User: What surface does this 91-residue minibinder cover on its target, a Pseudomonadota oxidoreductase probably involved in sulfite reduction?

Target: MQIIKDKKITEDHWQFVADDQDIPQTGDITVSVSRWLNDKDSFARREGQTGLRIRSTDALEDIAGDLAGMPLVELDIAMFGDGRSFSQAWLLRNRYHYRGEIRAVGNYLIDQIFYLHRTGVDAFQLDESRKPEDALAALNDFSVAYQPSVN

Starting binder: SLSPDDFEIEILSKEEATDENGEKVARLTVKVTVKGETETYEIDAVKTAYGEPLLSLGAMALLMEKYDSPMFEKLLDVLAETDFGSVTLIN

Backbone model:
């Protein structure tokens, strides 16, 4: 799977494990906040790293004590442009001082990438609807950054 | 560079509204004063169960065109002390 990290196209091996899927004993995975809070001690025994996928409705306060060792936080952006994830990114960096990777996933739009990056998101999950060259252009194009909706 | 204390932020009005996704939000009219210059903005926000304010995408995009982190730090502190009424608390 490809992502953009630090303004570069990178191959990624992390996998999200949905709440209805069994937790693998190996590999680098992300899980929901609710699953993490339910059973977080069990993840420490895995052969691999565990990160979090945070919905806009999840409270950062619930995981604040776990952030210091967390290698990856995914912000799951709702299909309809729920901007609460932008505030969560800013809070993670500026209030919780999280220093790991913050990755945008879900239904974000190409024109949101600049604002996400400014709030502290440093990685972007790609798919068929978000091609690498378009996502890189959104990060580097000052005219898009100044006038995203006016021409 | 500016610090949060350089900003004066006043909530002029607040009302319950529904955003484009059908979610309840607080719709706030906010006056921002810095270095003697005053601007007024309409922004949408919610609070978590612990009272931490979260701005809408529209609010973030609007304010990021003019301000950096010190303004946002001050704004979020002011919103944390503001009663959003029935528009609070997501699980």
């Amino acid at each position: 799977m490809q992502i953009i990290k630090d303004k570069k196209i990178t191959e990624d091996h992390w996998q999200f494990v949905a709440d209805d899927q069994d937790i693998p004993q190996t590999g680098d995975i992300t899980v929901s906040v609710s699953r993490w809070l339910n059973d977080k001690d069990s993840f420490a025994r895995r052969e691999g790293q565990t990160g979090l996928r945070i919905r806009s409705t999840d409270a950062l306060e619930d995981i604040a004590g776990d952030l210091a060792g967390m290698p990856l936080v995914e912000l799951d952006i709702a299909m309809f442009g729920d901007g609460r994830s932008f505030s969560q990114a800013w809070l993670l960096r500026n209030r919780y001082h999280y220093r790991g990777e913050i990755r945008a996933v879900g239904n974000y739009l190409i024109d949101q990438i600049f604002y996400l990056h400014r709030t502290g998101v440093d990685a972007f999950q790609l798919d068929e609807s978000r091609k690498p060259e378009d996502a890189l252009a959104a990060l580097n194009d000052f005219s898009v950054a100044y006038q995203p909706s006016v021409n | 560079s500016l610090s949060p204390d350089d900003f004066e932020i006043e909530i002029l009005s607040k009302e319950e509204a529904t955003d484009e996704n059908g979610e309840k939000v607080a719709r706030l009219t906010v006056k921002v004063t810095v270095k003697g210059e005053t601007e007024t903005y309409e922004i949408d926000a919610v609070k978590t169960a612990y009272g931490e304010p979260l701005l809408s995408l529209g609010a973030m995009a609007l304010l990021m065109e003019k301000y950096d982190s010190p303004m946002f730090e001050k704004l979020l502190d002011v919103l944390a002390e503001t009663d959003f009424g029935s528009v609070t608390l997501i699980n």

Model: Mainly a helical face, where the target's Phe86, Ser87, Trp90 and Leu91 lie alongside Arg84, Arg95, Tyr115 and Arg118. It also reaches an acidic patch at Glu61 and Asp62. All structures and outcomes here are computed predictions rather than measurements, and real binding may differ.

User: The backbone of the binder's Leu55, in strand 4, hydrogen-bonds to target Ser87. Is L55F something I'd regret ordering?

Model: Probably; predicted binding gets worse. No reliable placement of the binder emerges, so new contacts are unknown. The ring may be hard to accommodate near that backbone bond.

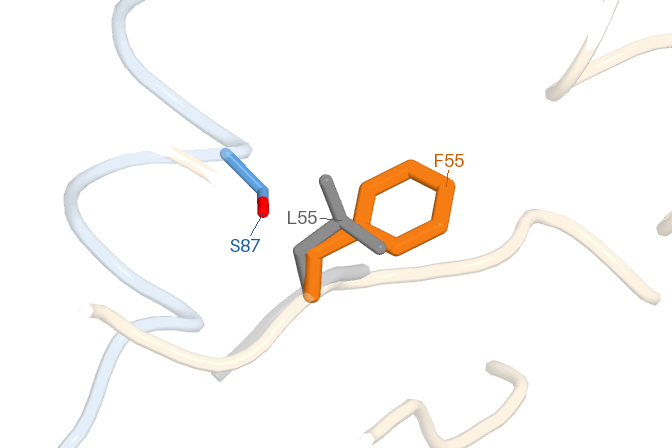
L55F beside target Ser87, with the old side chain gray, the new one orange and the target blue. Dashes in these pictures mark polar contacts in a single prediction; a bond that most other predictions lack is treated as absent in the text.

User: Tell me plainly whether L55M, at that same Ser87 contact, helps or harms.

Model: It harms predicted binding, and the binder's position is again uncertain. Methionine is also hydrophobic, so leucine's particular shape may matter. The starting design stays.

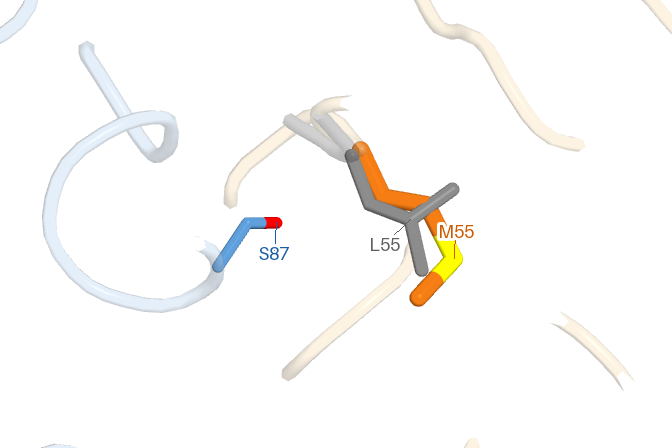
L55M with target Ser87.

User: The binder's Leu76, in helix 2, rests against target Trp90. With L76F, would it hold on more firmly?

Model: Yes, far more firmly in the prediction. Phe76 keeps Trp90 and also reaches the target's Ser87 and Leu91, probably filling space that leucine leaves open. This becomes the best design so far.

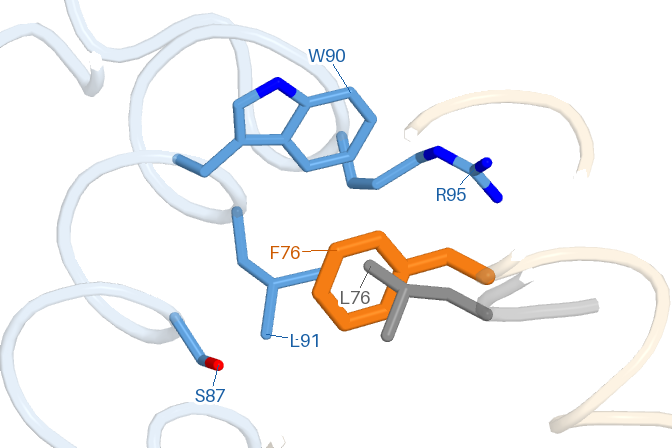
L76F among target Ser87, Trp90, Leu91 and Arg95.

User: Building on that, the binder's terminal Asn91 grazes target Thr57, Asp58, Ala59 and Asp62. Any binding benefit from N91Y?

Model: None; it's a predicted liability. Tyr91 only brushes Thr57, so the ring seems to find nowhere to settle. Asn91 stays.

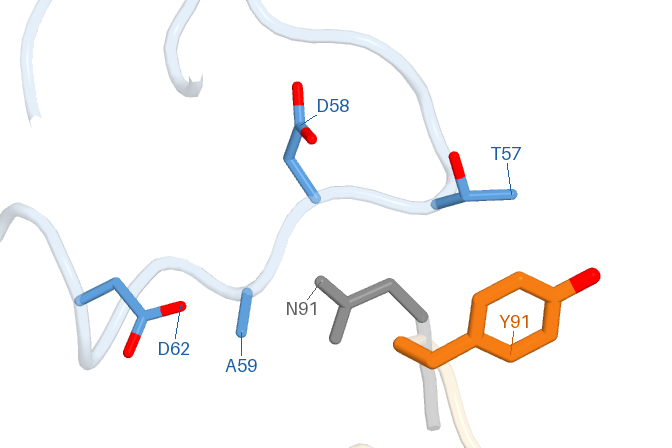
N91Y near target Thr57, Asp58, Ala59 and Asp62.

User: Ser69, in the binder's helix 2, hydrogen-bonds to target Trp90. Would I regret ordering S69D?

Model: No, it improves predicted binding and is carried forward. Asp69 bonds to the same tryptophan, so the contacts alone don't explain the gain. A carboxylate may be a better acceptor for the indole NH.

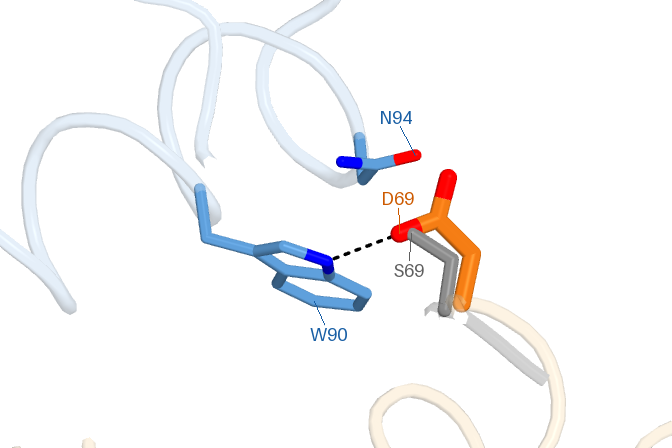
S69D with target Trp90 and Asn94.

User: The binder's Glu52, in strand 4, touches target Leu91, Tyr96 and the like-charged Glu61, and hydrogen-bonds to Tyr96. Does E52M help or harm?

Model: It harms modelled binding. Met52 still touches Glu61 and Leu91 but loses Tyr96, and binder Asn21 leaves target Met79. The Tyr96 bond apparently outweighs any relief from charge repulsion.

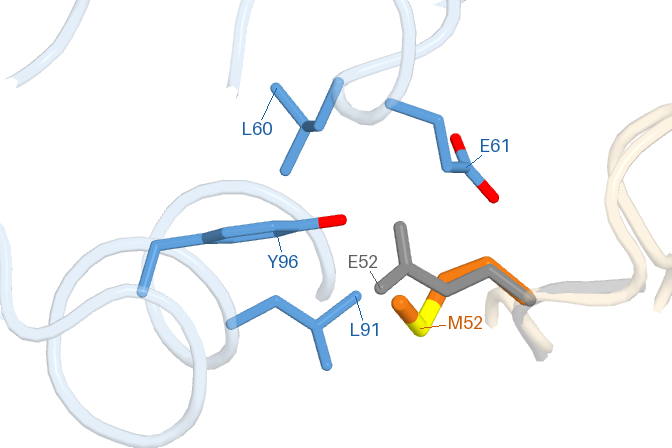
E52M among target Leu60, Glu61, Leu91 and Tyr96.

User: If E52N replaces that same glutamate, does the binder hold more firmly?

Model: No, it is expected to hold far less firmly. Asn52 hydrogen-bonds to target Glu61 but reaches neither Leu91 nor Tyr96. Elsewhere, binder Asn21, Met60 and Glu73 lose contacts with target Met79, Phe86 and Arg95, respectively. Glutamate stays, and both its length and its carboxylate seem useful.

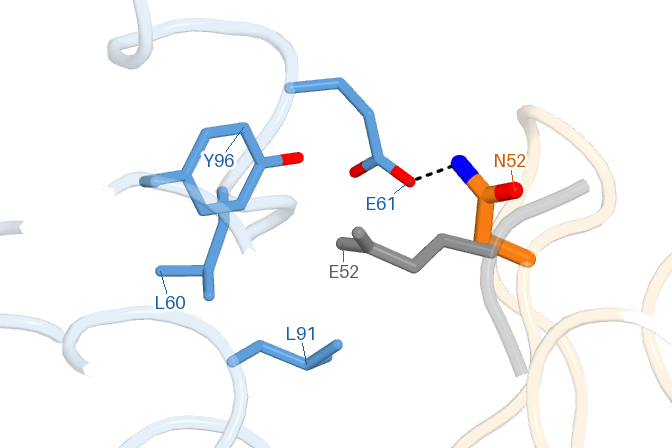
E52N among target Leu60, Glu61, Leu91 and Tyr96.

User: Leu54, in the binder's strand 4, lies against target Arg84 and Ser87. Any benefit from L54D?

Model: None; it's a large predicted liability, and the complex is too uncertain to read contacts from. Burying a short, charged side chain is probably costly, even near an arginine.

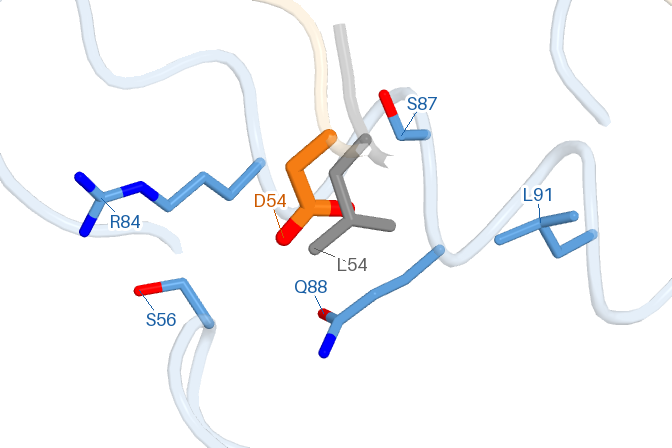
L54D with target Arg84, Ser87, Gln88 and Leu91.

User: The binder's loop residue Ser56 just skims target Gly83. Is S56H an order I'd regret?

Model: Not really; predicted binding is about the same. His56 skims target Asp82 instead, while binder Asn21 trades target Met79 for a hydrogen bond to the Phe80 backbone. The position looks peripheral, and the mutation isn't kept.

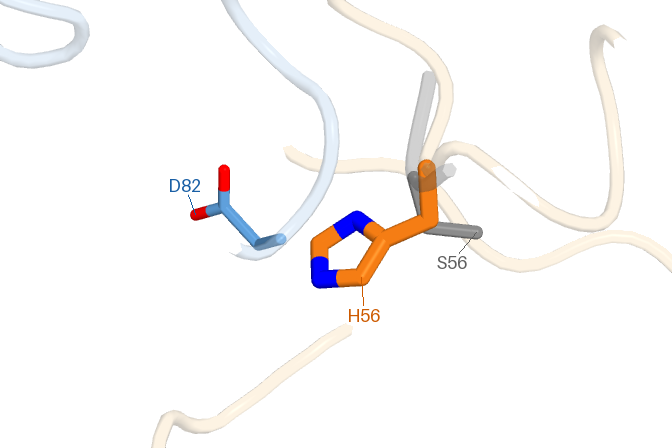
S56H beside target Asp82.

User: Glu73, in the binder's helix 2, has a backbone hydrogen bond to target Arg95. Plainly, does E73W help or harm?

Model: It greatly harms predicted binding. Trp73 keeps that bond and lies against target Trp90, Asn94 and Arg95, so lost contacts aren't the explanation. Removing a negative charge near Arg95, or crowding the site, may be responsible.

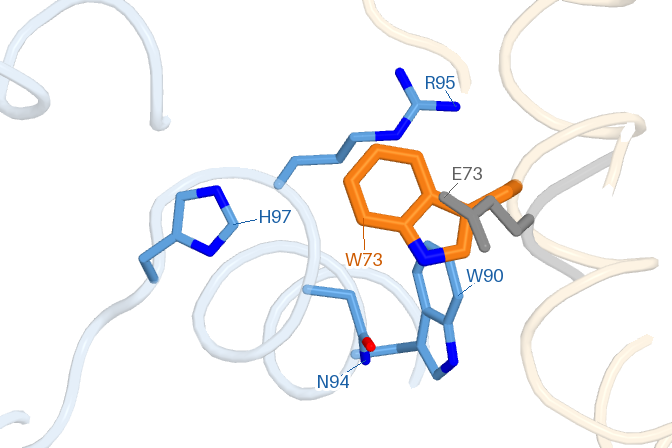
E73W with target Trp90, Asn94, Arg95 and His97.

User: On the same helix, the binder's Asp77 forms a salt bridge with target Arg95. Would D77E give a firmer hold?

Model: No, the computed hold is far weaker. Glu77 hardly reaches Arg95, which pairs with binder Glu52 instead and loses its bond to the Glu73 backbone. The charge is unchanged, so the extra methylene probably spoils the geometry.

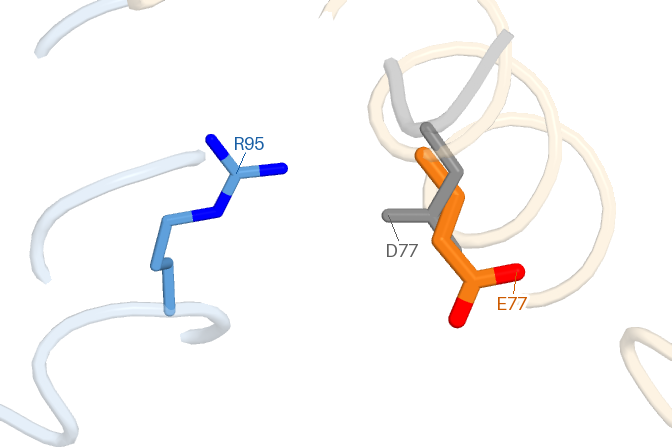
D77E beside target Arg95.

User: The binder's loop residue Tyr50 covers target Ala59, Glu61 and Asp62, hydrogen-bonding to Asp62. Any binding benefit from Y50K?

Model: None; predicted binding drops. Lys50 forms a salt bridge with Asp62 and still touches Ala59, but loses Glu61. An exposed ion pair may not repay the loss of the ring's broad surface.

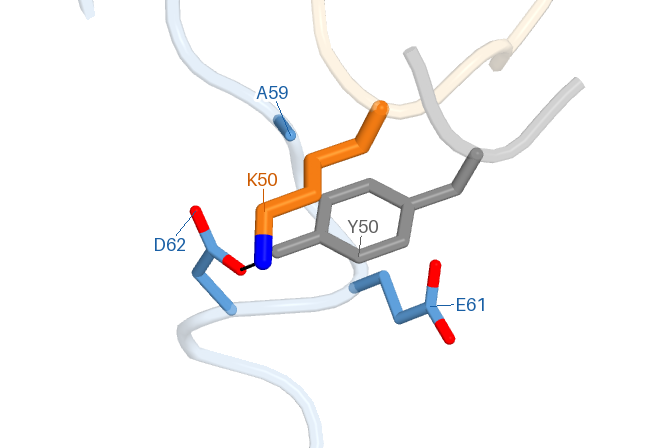
Y50K with target Ala59, Glu61 and Asp62.

User: Back to the binder's Leu54, against target Arg84 and Ser87. Would I regret L54E?

Model: Probably; predicted binding gets much worse. Glu54 makes a salt bridge with Arg84, and binder Met60 gains contact with Ser87, but leucine's packing is gone. As with aspartate, charge seems a poor substitute for hydrophobic bulk.

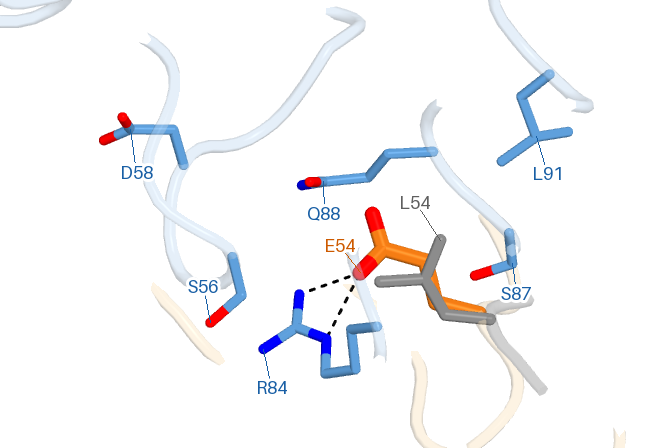
L54E with target Asp58, Arg84, Ser87 and Gln88.

User: And does the uncharged L54T, in place of that leucine, help or harm?

Model: It harms predicted binding, though less than the acids do. Thr54 keeps both target Arg84 and Ser87. Binder Thr48 gains target Ala59 and binder Glu52 a backbone bond to target Glu61, while the Asn21 contact with target Met79 disappears. Threonine probably fills the site less well, and Leu54 stays.

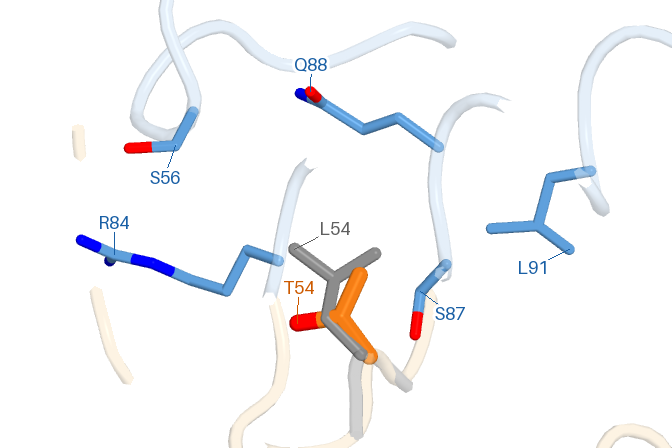
L54T with target Arg84, Ser87, Gln88 and Leu91.

User: Ala49, in a binder loop, has no consistent contact with the target. Would the binder hold more firmly with A49K?

Model: Yes, more firmly as modelled, so it joins L76F and S69D in the best design so far. Lys49 only brushes target Asp62. The shifts at binder Thr48, Glu52 and Asn21 match those with L54T, so they can't explain the gain alone. Attraction to the acidic patch is a plausible reason.

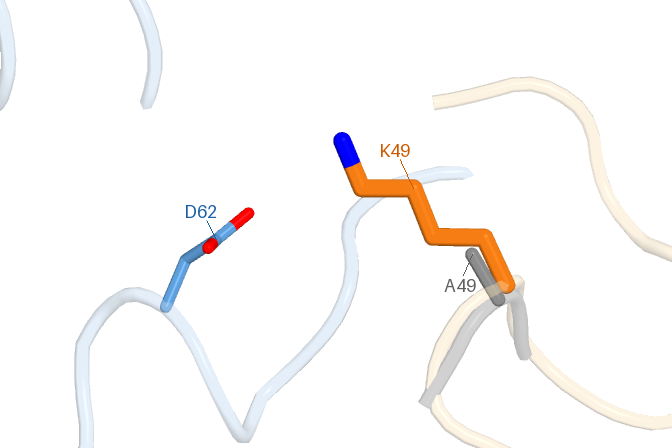
A49K near target Asp62.

User: In that design, any benefit from L55R, where the binder's leucine bonds through its backbone to target Ser87?

Model: None; it's a severe predicted liability, with no dependable arrangement of the complex. All three replacements fare worse, suggesting that leucine's side chain helps hold this strand in place.

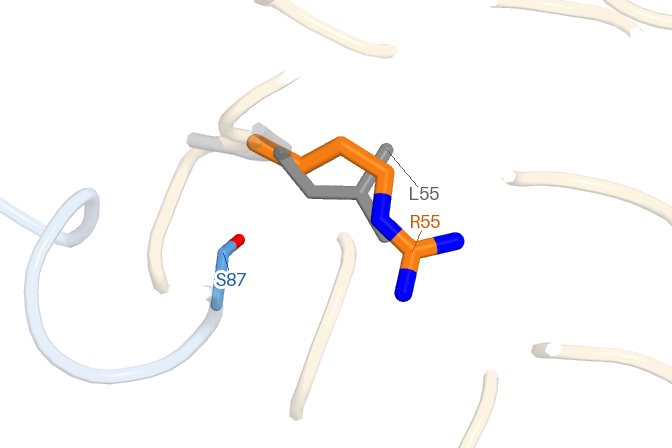
L55R with target Ser87.

User: The binder's Glu73 now touches target Trp90 as well as bonding to Arg95. Is E73F something I'd regret?

Model: Probably; expected binding is worse. Phe73 keeps both contacts and adds target Asn94. As with tryptophan, extra aromatic contact seems not to make up for losing the acid, so Glu73 stays.

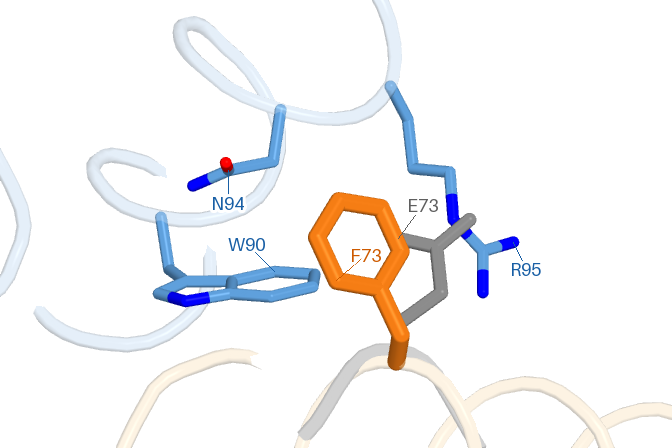
E73F with target Trp90, Asn94 and Arg95.

User: Which design ranks highest overall?

Model: The one with A49K, S69D and L76F. It is predicted to bind far better than the start, and its interface is modelled with confidence.

Final binder: SLSPDDFEIEILSKEEATDENGEKVARLTVKVTVKGETETYEIDAVKTKYGEPLLSLGAMALLMEKYDDPMFEKLFDVLAETDFGSVTLIN

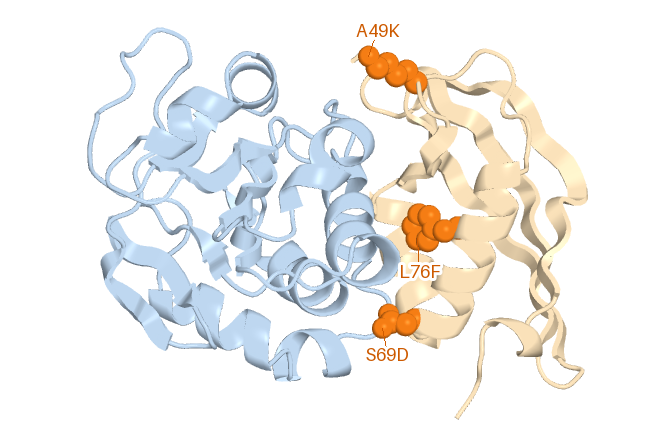
The final complex, with the target pale blue, the binder pale orange and the side chains changed by A49K, S69D and L76F as orange spheres.

User: So what does this target want from a binder?

Model: The predictions favor hydrophobic cover on the helical face: binder Phe72 and Phe76 around target Trp90, Leu57 and Met60 on target Phe86, and Met64 against target Tyr115 and Arg118. On binder strand 4, they favor leucine at both 54 and 55, beside target Ser87.

Around that core, they favor well-placed polar groups. Binder Asp69, Asp77, Asp68 and Glu52 pair with target Trp90, Arg95, Arg118 and Tyr96, respectively. The target's acidic patch suits the binder's Tyr50, with Lys49 next to it.

They disfavor acids or threonine at binder position 54, replacing Leu55, Glu52 or Tyr50, lengthening Asp77, and aromatic rings at 73 or 91. In these models, a new salt bridge does not pay when it displaces a side chain that already packs well.